# Minibinder substitutions against dephospho-CoA kinase

The target is dephospho-CoA kinase from a Gammaproteobacteria bacterium.

Target sequence: MQETQKTWSFLFVSKWTVVLTGGIGSGKSVVAAMFESLGVQIVEQDVISREVVMPGTNALSRIAEHFGSGVLNSDRSLNRENLRKKIFEDSEERRWLELLLHPLIGVRTMELVEQAKSPYVIVVNPLLRARSGSYDCVLVVDVPTEVQVQRIVERDGISTELAESMIASQIDRDARLAIADEVIENTASMDELNPIVERLHQKFLNQASRQAEQLTRFESQ

Starting minibinder: MTDEERQELIEEAREFLEENGYDPDDYMPFYDDLTDEQLVLAIIRILAKFFGMSPAKLLAILRS

In silico complex, binder last:
């Protein structure tokens, strides 16, 4: 009993977790950086998704075995563009890849959340499509679609048409707002965003403290 | 964890999914690739998802 409980405690320590999402061009990185400057640990799922398929991983080996070595660059890293082409309009291949990668990304995210030293953690997931029990709060960084287009065109130097296509491949703005517990409108200056972020930070600290108290009560019963 | 204990854990997780009407190969086709620690975490995530609760709450219930 005690050895089993010690093993579980080692492998499983929960933190109150905010998932931060928003459409392409919404400024998620700016908002995440503001929370980070307040001492909040940021876990970026885009970084994790690249990590789990780096050269030397079992996942990359399985991808190359499944799709052929042509999905590898000359330096043996994953050619993401080539992989994207192979799964384009092939739902079975996309599902195969999801089944391979989703558990790896999820476990690594959980490991990083458990290792975090801040009272709560923000997980950045730009691809969030629905509410999940894995997160305690959904924070959406929102801007009007025309602002998204403008920012993408300026940032990436691409056409308006391509920017609109990228936005259309994500869930629409109304659907994203419908899953939000909190929204930050990122059309304002940094001076206007700072107090908004600071107020949400205090709210999240309070909510994290309440969860910690509730979990202690469960464990002591 | 021994190889036998690890295989038993995977099999128990697969049986859980089957007993609840799910195909384990739609959820666990590559779990053999995980380390022992990753495997335990992945299984906890599956259980928490099916029970509709956070992993922290699931652990608290199991320890009570």
């Amino acid at each position: 009993m005690q050895e089993t409980q010690k093993t579980w405690s080692f492998l499983f320590v929960s933190k109150w977790t905010v998932v931060l999402t928003g459409g392409i061009g919404s400024g998620k990185s700016v908002v995440a950086a503001m929370f980070e400057s307040l001492g909040v640990q940021i876990v970026e799922q885009d970084v994790i998704s690249r990590e789990v398929v780096m050269p030397g991983t079992n996942a990359l080996s399985r991808i190359a075995e499944h799709f052929g070595s042509g999905v590898l660059n000359s330096d043996r890293s994953l050619n993401r563009e080539n992989l994207r082409k192979k799964i384009f309009e092939d739902s079975e291949e996309r599902r195969w890849l999801e089944l391979l990668l989703h558990p790896l990304i999820g476990v690594r995210t959980m490991e990083l959340v458990e290792q975090a030293k801040s009272p709560y953690v923000i997980v950045v997931n730009p691809l969030l499509r629905a509410r999940s029990g894995s997160y305690d709060c959904v924070l959406v960084v929102d801007v009007p679609t025309e602002v998204q287009v403008q920012r993408i065109v300026e940032r990436d130097g691409i056409s308006t048409e391509l920017a609109e296509s990228m936005i259309a491949s994500q869930i629409d703005r109304d659907a994203r707002l419908a899953i939000a517990d909190e929204v930050i409108e990122n059309t304002a200056s940094m001076d206007e965003l700072n107090p908004i972020v600071e107020r949400l930070h205090q709210k999240f600290l309070n909510q994290a403290s309440r969860q910690a108290e509730q979990l202690t009560r469960f464990e002591s019963q | 964890m021994t190889d036998e204990e690890r295989q038993e854990l995977i099999e128990e997780a697969r049986e859980f999914l089957e007993e609840n009407g799910y195909d384990p190969d739609d959820y666990m086709p590559f779990y053999d690739d995980l380390t022992d620690e990753q495997l335990v975490l992945a299984i906890i995530r599956i259980l928490a998802k099916f029970f509709g609760m956070s992993p922290a709450k699931l652990l608290a219930i199991l320890r009570s």

Every structure here is predicted, and every statement about binding is inferred from those structures rather than measured.

## Helix 2 and the loop before it

Step 1 makes D33N in the starting design, our first template, and the modelled interaction gets weaker. Binder D33 sits in a loop, where it lies against target R62 and forms a salt bridge with it. Asparagine has nearly the same shape but no charge, and the variant cannot be placed reliably on the target. The negative charge therefore seems to matter, and the template keeps D33.

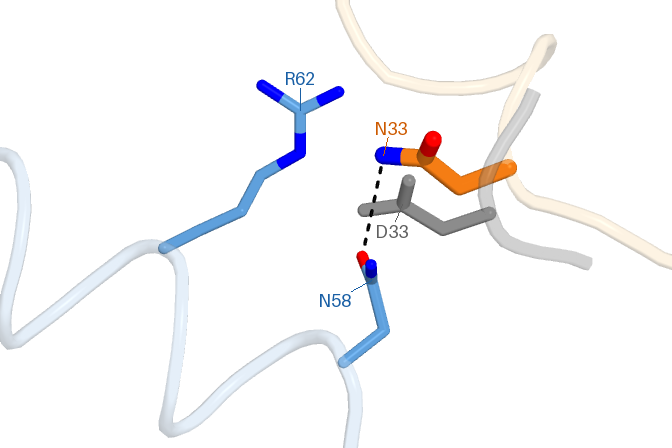
D33N beside target N58 and R62, with the old side chain in gray, the new one in orange and target residues in blue. These views use one predicted model apiece and draw its polar contacts as dashes; the description keeps to bonds found in a majority of the models.

With L41A in step 2, predicted affinity is essentially unchanged. From helix 2, binder L41 rests on target V107, M110 and E111. Alanine keeps V107, gives up the other two and touches target F12, while binder D26 gains a backbone hydrogen bond to target R95. These gains may offset the losses, so a well-packed residue need not be indispensable. With no advantage to the substitution, L41 stays.

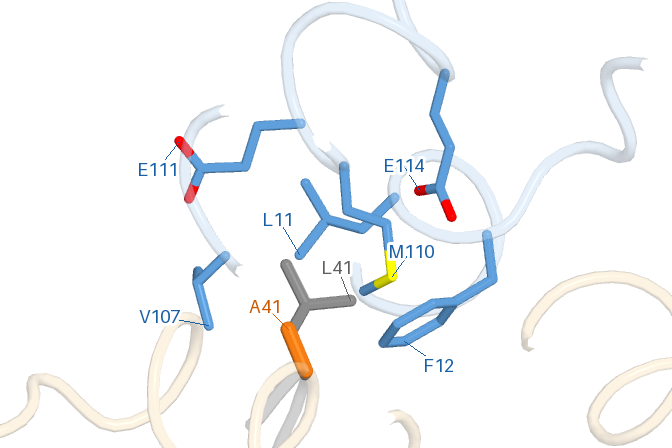
L41A with target F12, V107, M110 and E111.

Step 3, F30Y+S54Y, is predicted to bind more weakly. Binder F30 nestles among target R62, W96, L99 and L100, whereas S54, in the loop before helix 3, only grazes target G133. The variant has no dependable binding geometry. A hydroxyl may be unwelcome in the largely nonpolar site around F30, or tyrosine may be too bulky at 54. The pair cannot tell us which, and both are dropped.

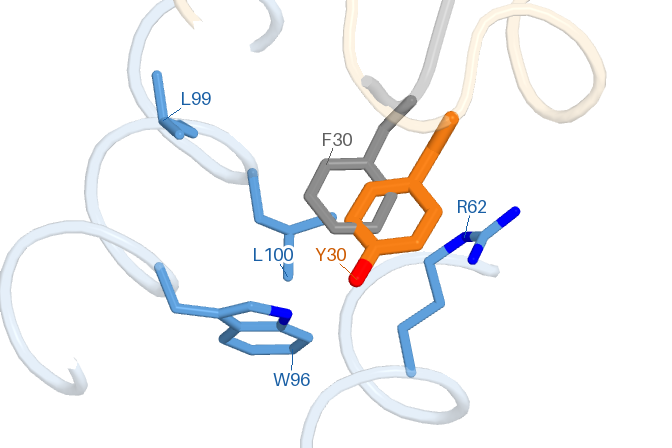
F30Y laid onto the template's pose, among target R62, W96, L99 and L100.

D26V, in step 4, lowers predicted affinity. In the template, binder loop residue D26 forms a salt bridge with target R95. Valine cannot pair with arginine, and its branching also restricts the loop's backbone. Either effect could explain why the variant's position on the target becomes uncertain. D26 is retained.

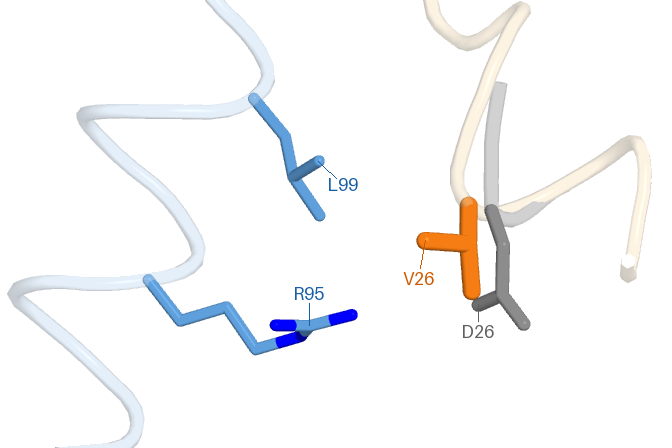
D26V near target R95 and L99.

In step 5, Q38V+V40I weakens the modelled interaction. Both positions lie in binder helix 2, with Q38 against target V107 and V40 against target L11. Both new residues are more hydrophobic, yet no convincing complex emerges. Valine may lack glutamine's reach, or isoleucine may crowd its neighbours, but neither is tested alone. The template takes neither.

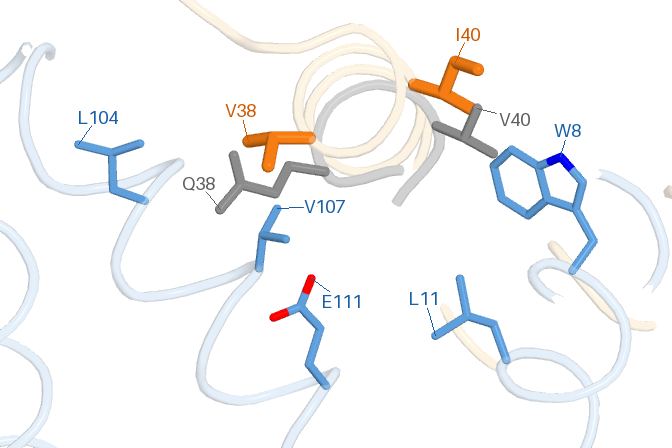
Q38V+V40I with target L11, L104, V107 and E111.

Step 6 tries E37G, and predicted affinity is lower. Binder E37, early in helix 2, leans on target F10. Glycine removes that side chain and tends to destabilize helices, so the cost could come from packing or from the binder's own fold. The variant's placement is too uncertain to tell these apart, and E37 remains.

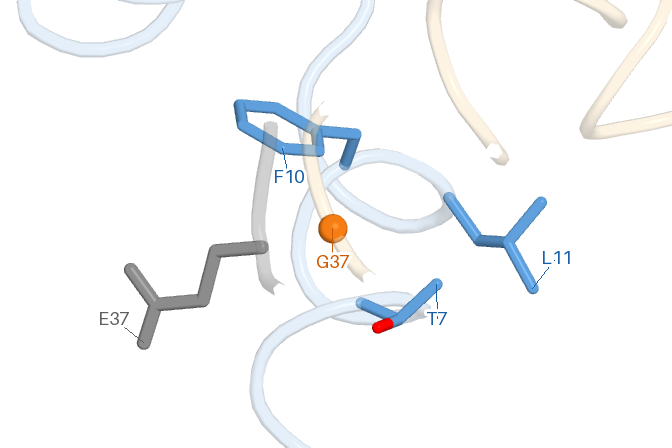
E37G beside target T7, F10 and L11.

## Helix 3 and the interface loops

After K57P in step 7, the binder is predicted to bind more weakly. Binder K57, in helix 3, only brushes target L215, so there is little contact to lose, yet the variant finds no well-defined pose. Proline lacks a backbone NH and constrains the chain, which suggests that the start of the helix is disturbed. The template keeps lysine.

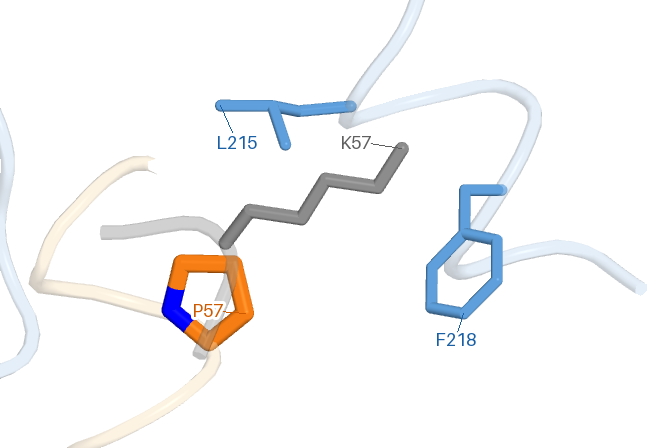
K57P near target L215 and F218.

The modelled interaction also gets weaker with F30H in step 8. Histidine keeps a flat ring, but it is smaller and more polar than phenylalanine, and probably a poorer partner for target W96, L99 and L100 and the aliphatic stem of R62. No reliable complex is predicted, so aromatic character alone does not seem enough. F30 stays.

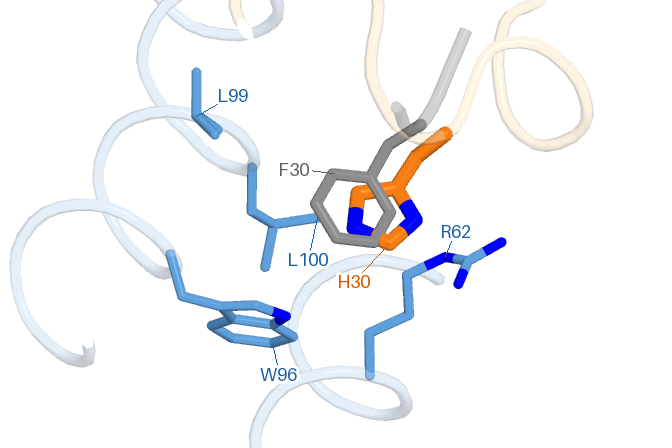
F30H laid onto the template's pose, with target R62, W96, L99 and L100.

Step 9 introduces S54N, and the modelled interaction gets stronger. Where binder S54 just reaches target G133, asparagine lightly touches both G133 and S134. A slightly longer polar side chain plausibly suits this target loop, although such faint contacts do not really explain the gain. S54N is carried forward in the new template.

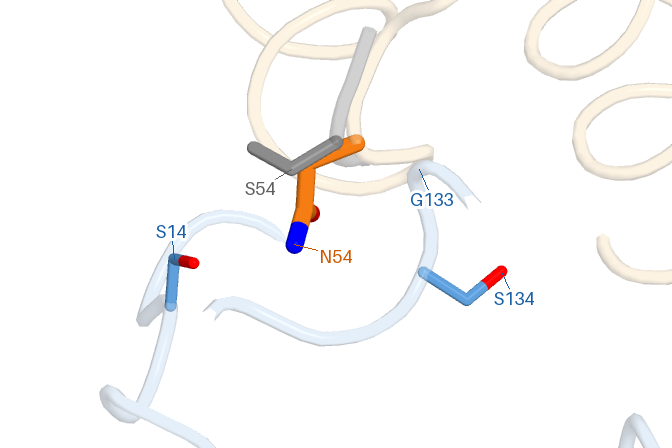
S54N beside target S14, G133 and S134.

L59W, in step 10, leaves predicted affinity about where it was. In this template, binder L59 on helix 3 contacts target W8 and F12. Tryptophan lies against target M110 and E114 instead, and binder D33 gains packing against target R62. The larger ring appears to trade one patch for another of similar value, so the template keeps leucine.

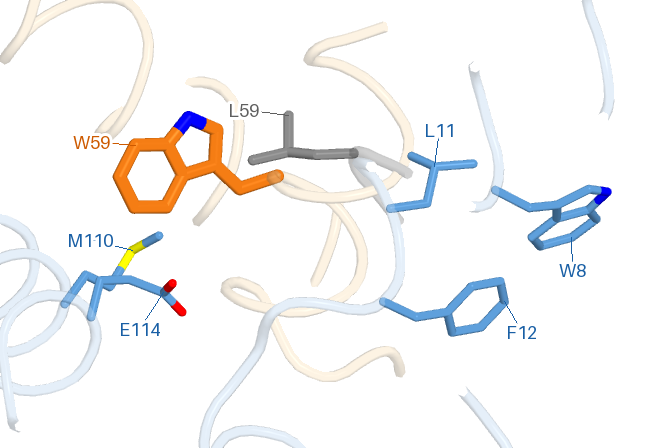
L59W with target W8, F12, M110 and E114.

In step 11, N54L+L59W is predicted to bind much more weakly. The pair replaces the binder's polar residue beside target G133 and S134, along with the leucine on target W8 and F12, and the resulting pose cannot be trusted. Because L59W alone makes little difference on this same template, suspicion falls on N54L, or on the combination. Leucine resembles asparagine in size, but its side chain offers no hydrogen bonds to the target loop. Neither substitution is kept.

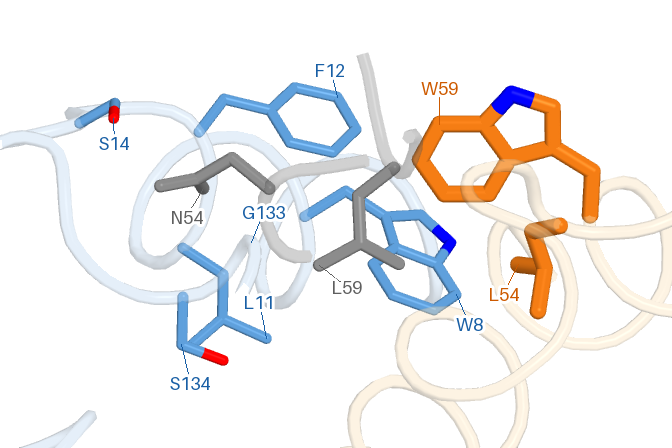
N54L+L59W laid onto the template's pose, with target W8, F12, G133 and S134.

## The nonpolar face of the target

Predicted affinity falls sharply with R45F+R63L in step 12. Binder R45, in helix 2, lies across target G106 and M110, while R63, at the end of helix 3, only skims target W8 and F12. Hydrophobic residues might seem to suit these nonpolar surroundings, but the variant has no credible placement. This step alone cannot assign the loss to either position, and both arginines stay.

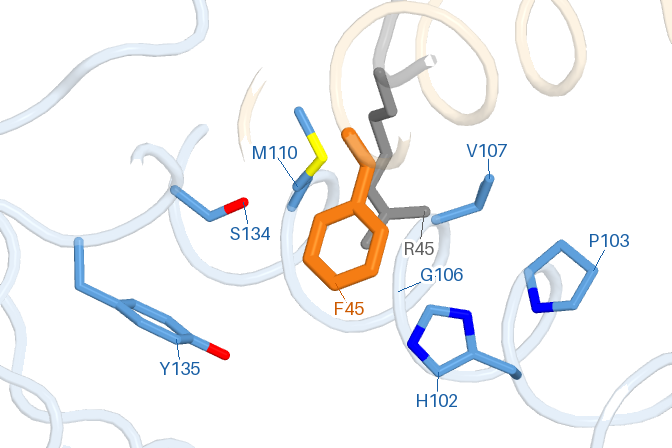
R45F near target P103, G106, V107 and M110.

Step 13 makes R45F by itself, and the modelled interaction again gets much weaker. The complex is unresolved once more, so this substitution is sufficient for a large loss, and the effect of R63L remains unknown. Arginine's slim, flexible chain can lie along target G106 and M110, where a broad, rigid ring may not fit. The template is unchanged.

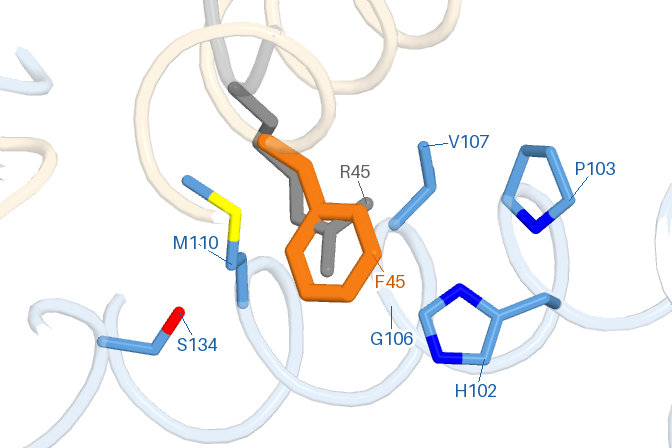
R45F with target H102, P103, G106, V107 and M110.

With F30I in step 14, predicted affinity is far lower. Isoleucine is hydrophobic, but it is shorter and branched, with no flat face to present to target R62, W96, L99 and L100. The prediction no longer settles on a binding geometry. Taken with the histidine and tyrosine variants, this suggests that the site favors a ring that is also nonpolar. F30 is kept.

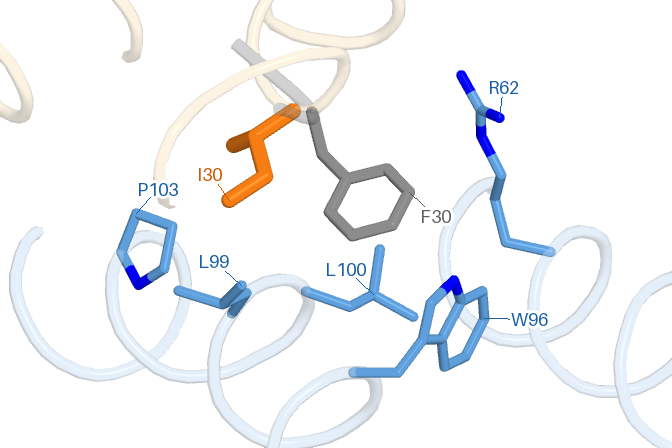
F30I laid onto the template's pose, among target R62, W96, L99, L100 and P103.

A42I, in step 15, greatly weakens the modelled interaction. Binder A42, in helix 2, makes only glancing contact with target P103 and V107. Light contact can look like room to grow, yet the isoleucine variant cannot be docked with any certainty. The added bulk may push the helix off the target or disturb the binder's own packing. Alanine remains.

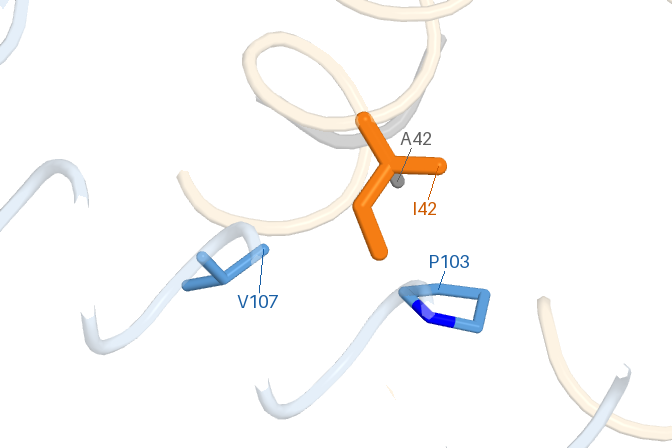
A42I facing target P103 and V107.

## Where helices 2 and 3 meet the target

Step 16, A56S, is predicted to bind much more tightly. Binder A56, near the start of helix 3, simply rests on target S14. Serine lies against target K15 and hydrogen bonds to both the K15 backbone and target E114.

The neighbours respond too. Binder N54 gains a hydrogen bond to the K15 backbone, L59 now contacts target M110, and D33 gains packing against target R62. A hydroxyl can both donate and accept hydrogen bonds, and here it probably fixes the end of the helix between a target loop and a target helix. A56S joins the template.

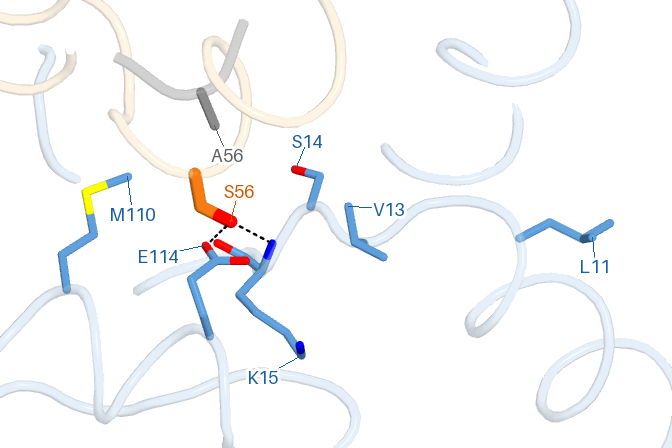
A56S with target S14, K15, M110 and E114.

N54D+K57R, in step 17, makes predicted affinity much lower. In this template, binder N54 hydrogen bonds to the backbone of target K15 and to target D136, which it also lies against, and its own backbone bonds to that of target G133. Binder K57 only grazes target S14, Q211 and L215. The variant yields no trustworthy pose. Aspartate loses the amide's hydrogen bond donor and puts a negative charge beside D136, making it the likelier cause, although K57R is not excluded. Both are set aside.

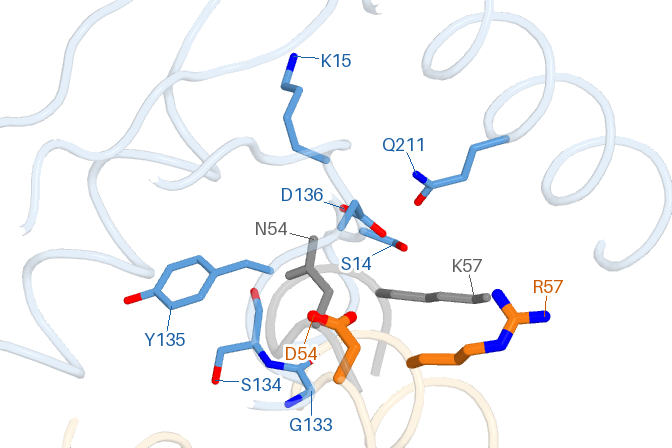
N54D+K57R near target K15, G133, D136 and Q211.

In step 18, R45L+I46L strengthens the modelled interaction. Binder L45 covers the same target residues that arginine does in this template: G106, V107 and M110. Its helix 2 neighbour at 46 has no consistent target contact before or after, and binder D33 gains a hydrogen bond to target N58. Leucine may match the nonpolar patch without arginine's charge or phenylalanine's rigid bulk, while L46 may favor the helix. The credit cannot be divided, and both are carried forward.

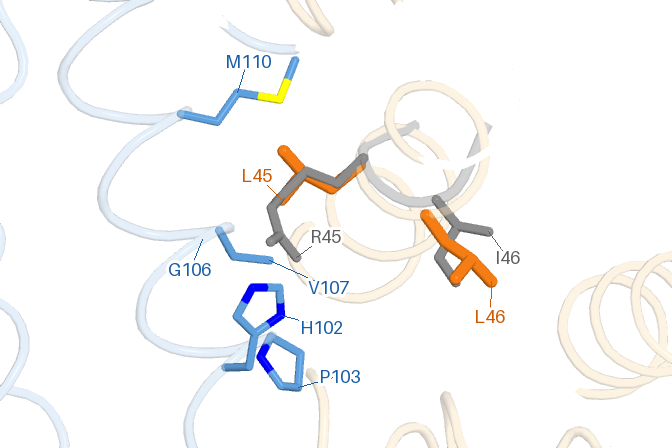
R45L+I46L with target P103, G106, V107 and M110.

## The interface as a whole

The best design combines R45L+I46L+S54N+A56S. It is predicted to bind much more tightly than the starting design, and its interface is modelled with confidence.

Final sequence: MTDEERQELIEEAREFLEENGYDPDDYMPFYDDLTDEQLVLAIILLLAKFFGMNPSKLLAILRS

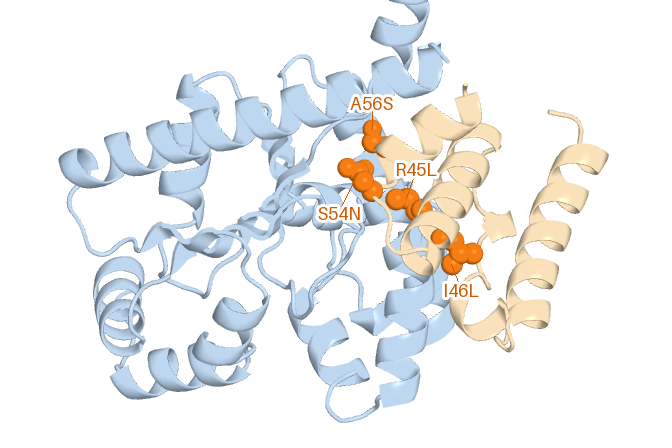
The whole final complex, with the target in pale blue, the binder in pale orange and the side chains that differ from the start as orange spheres.

The predictions favor a nonpolar centre with polar attachments on either side. On one side, binder position 30 calls for phenylalanine against target R62, W96, L99 and L100, flanked by P29 on target L99 and Y31 on target P103. Position 33 prefers aspartate, which pairs with target R62 and hydrogen bonds to target N58.

In the centre, binder Q38, L41, I44, L45 and L59 cover the target helix bearing G106, V107, M110, E111 and E114. Leucine suits position 45, at least alongside L46, and position 42 is best left small. Positions 41 and 59 are more forgiving, tolerating alanine and tryptophan respectively in the templates tested.

On the other side, the predictions favor small, uncharged hydrogen bonders: asparagine at binder position 54 for target K15, G133 and D136, and serine at 56 for target K15 and E114.

They argue against replacing F30, removing the acids at 26 and 33, or placing glycine at 37, isoleucine at 42, phenylalanine at 45 or proline at 57. Bulky, nonpolar or acidic residues at 54 also look unfavorable, though that evidence comes only from paired substitutions.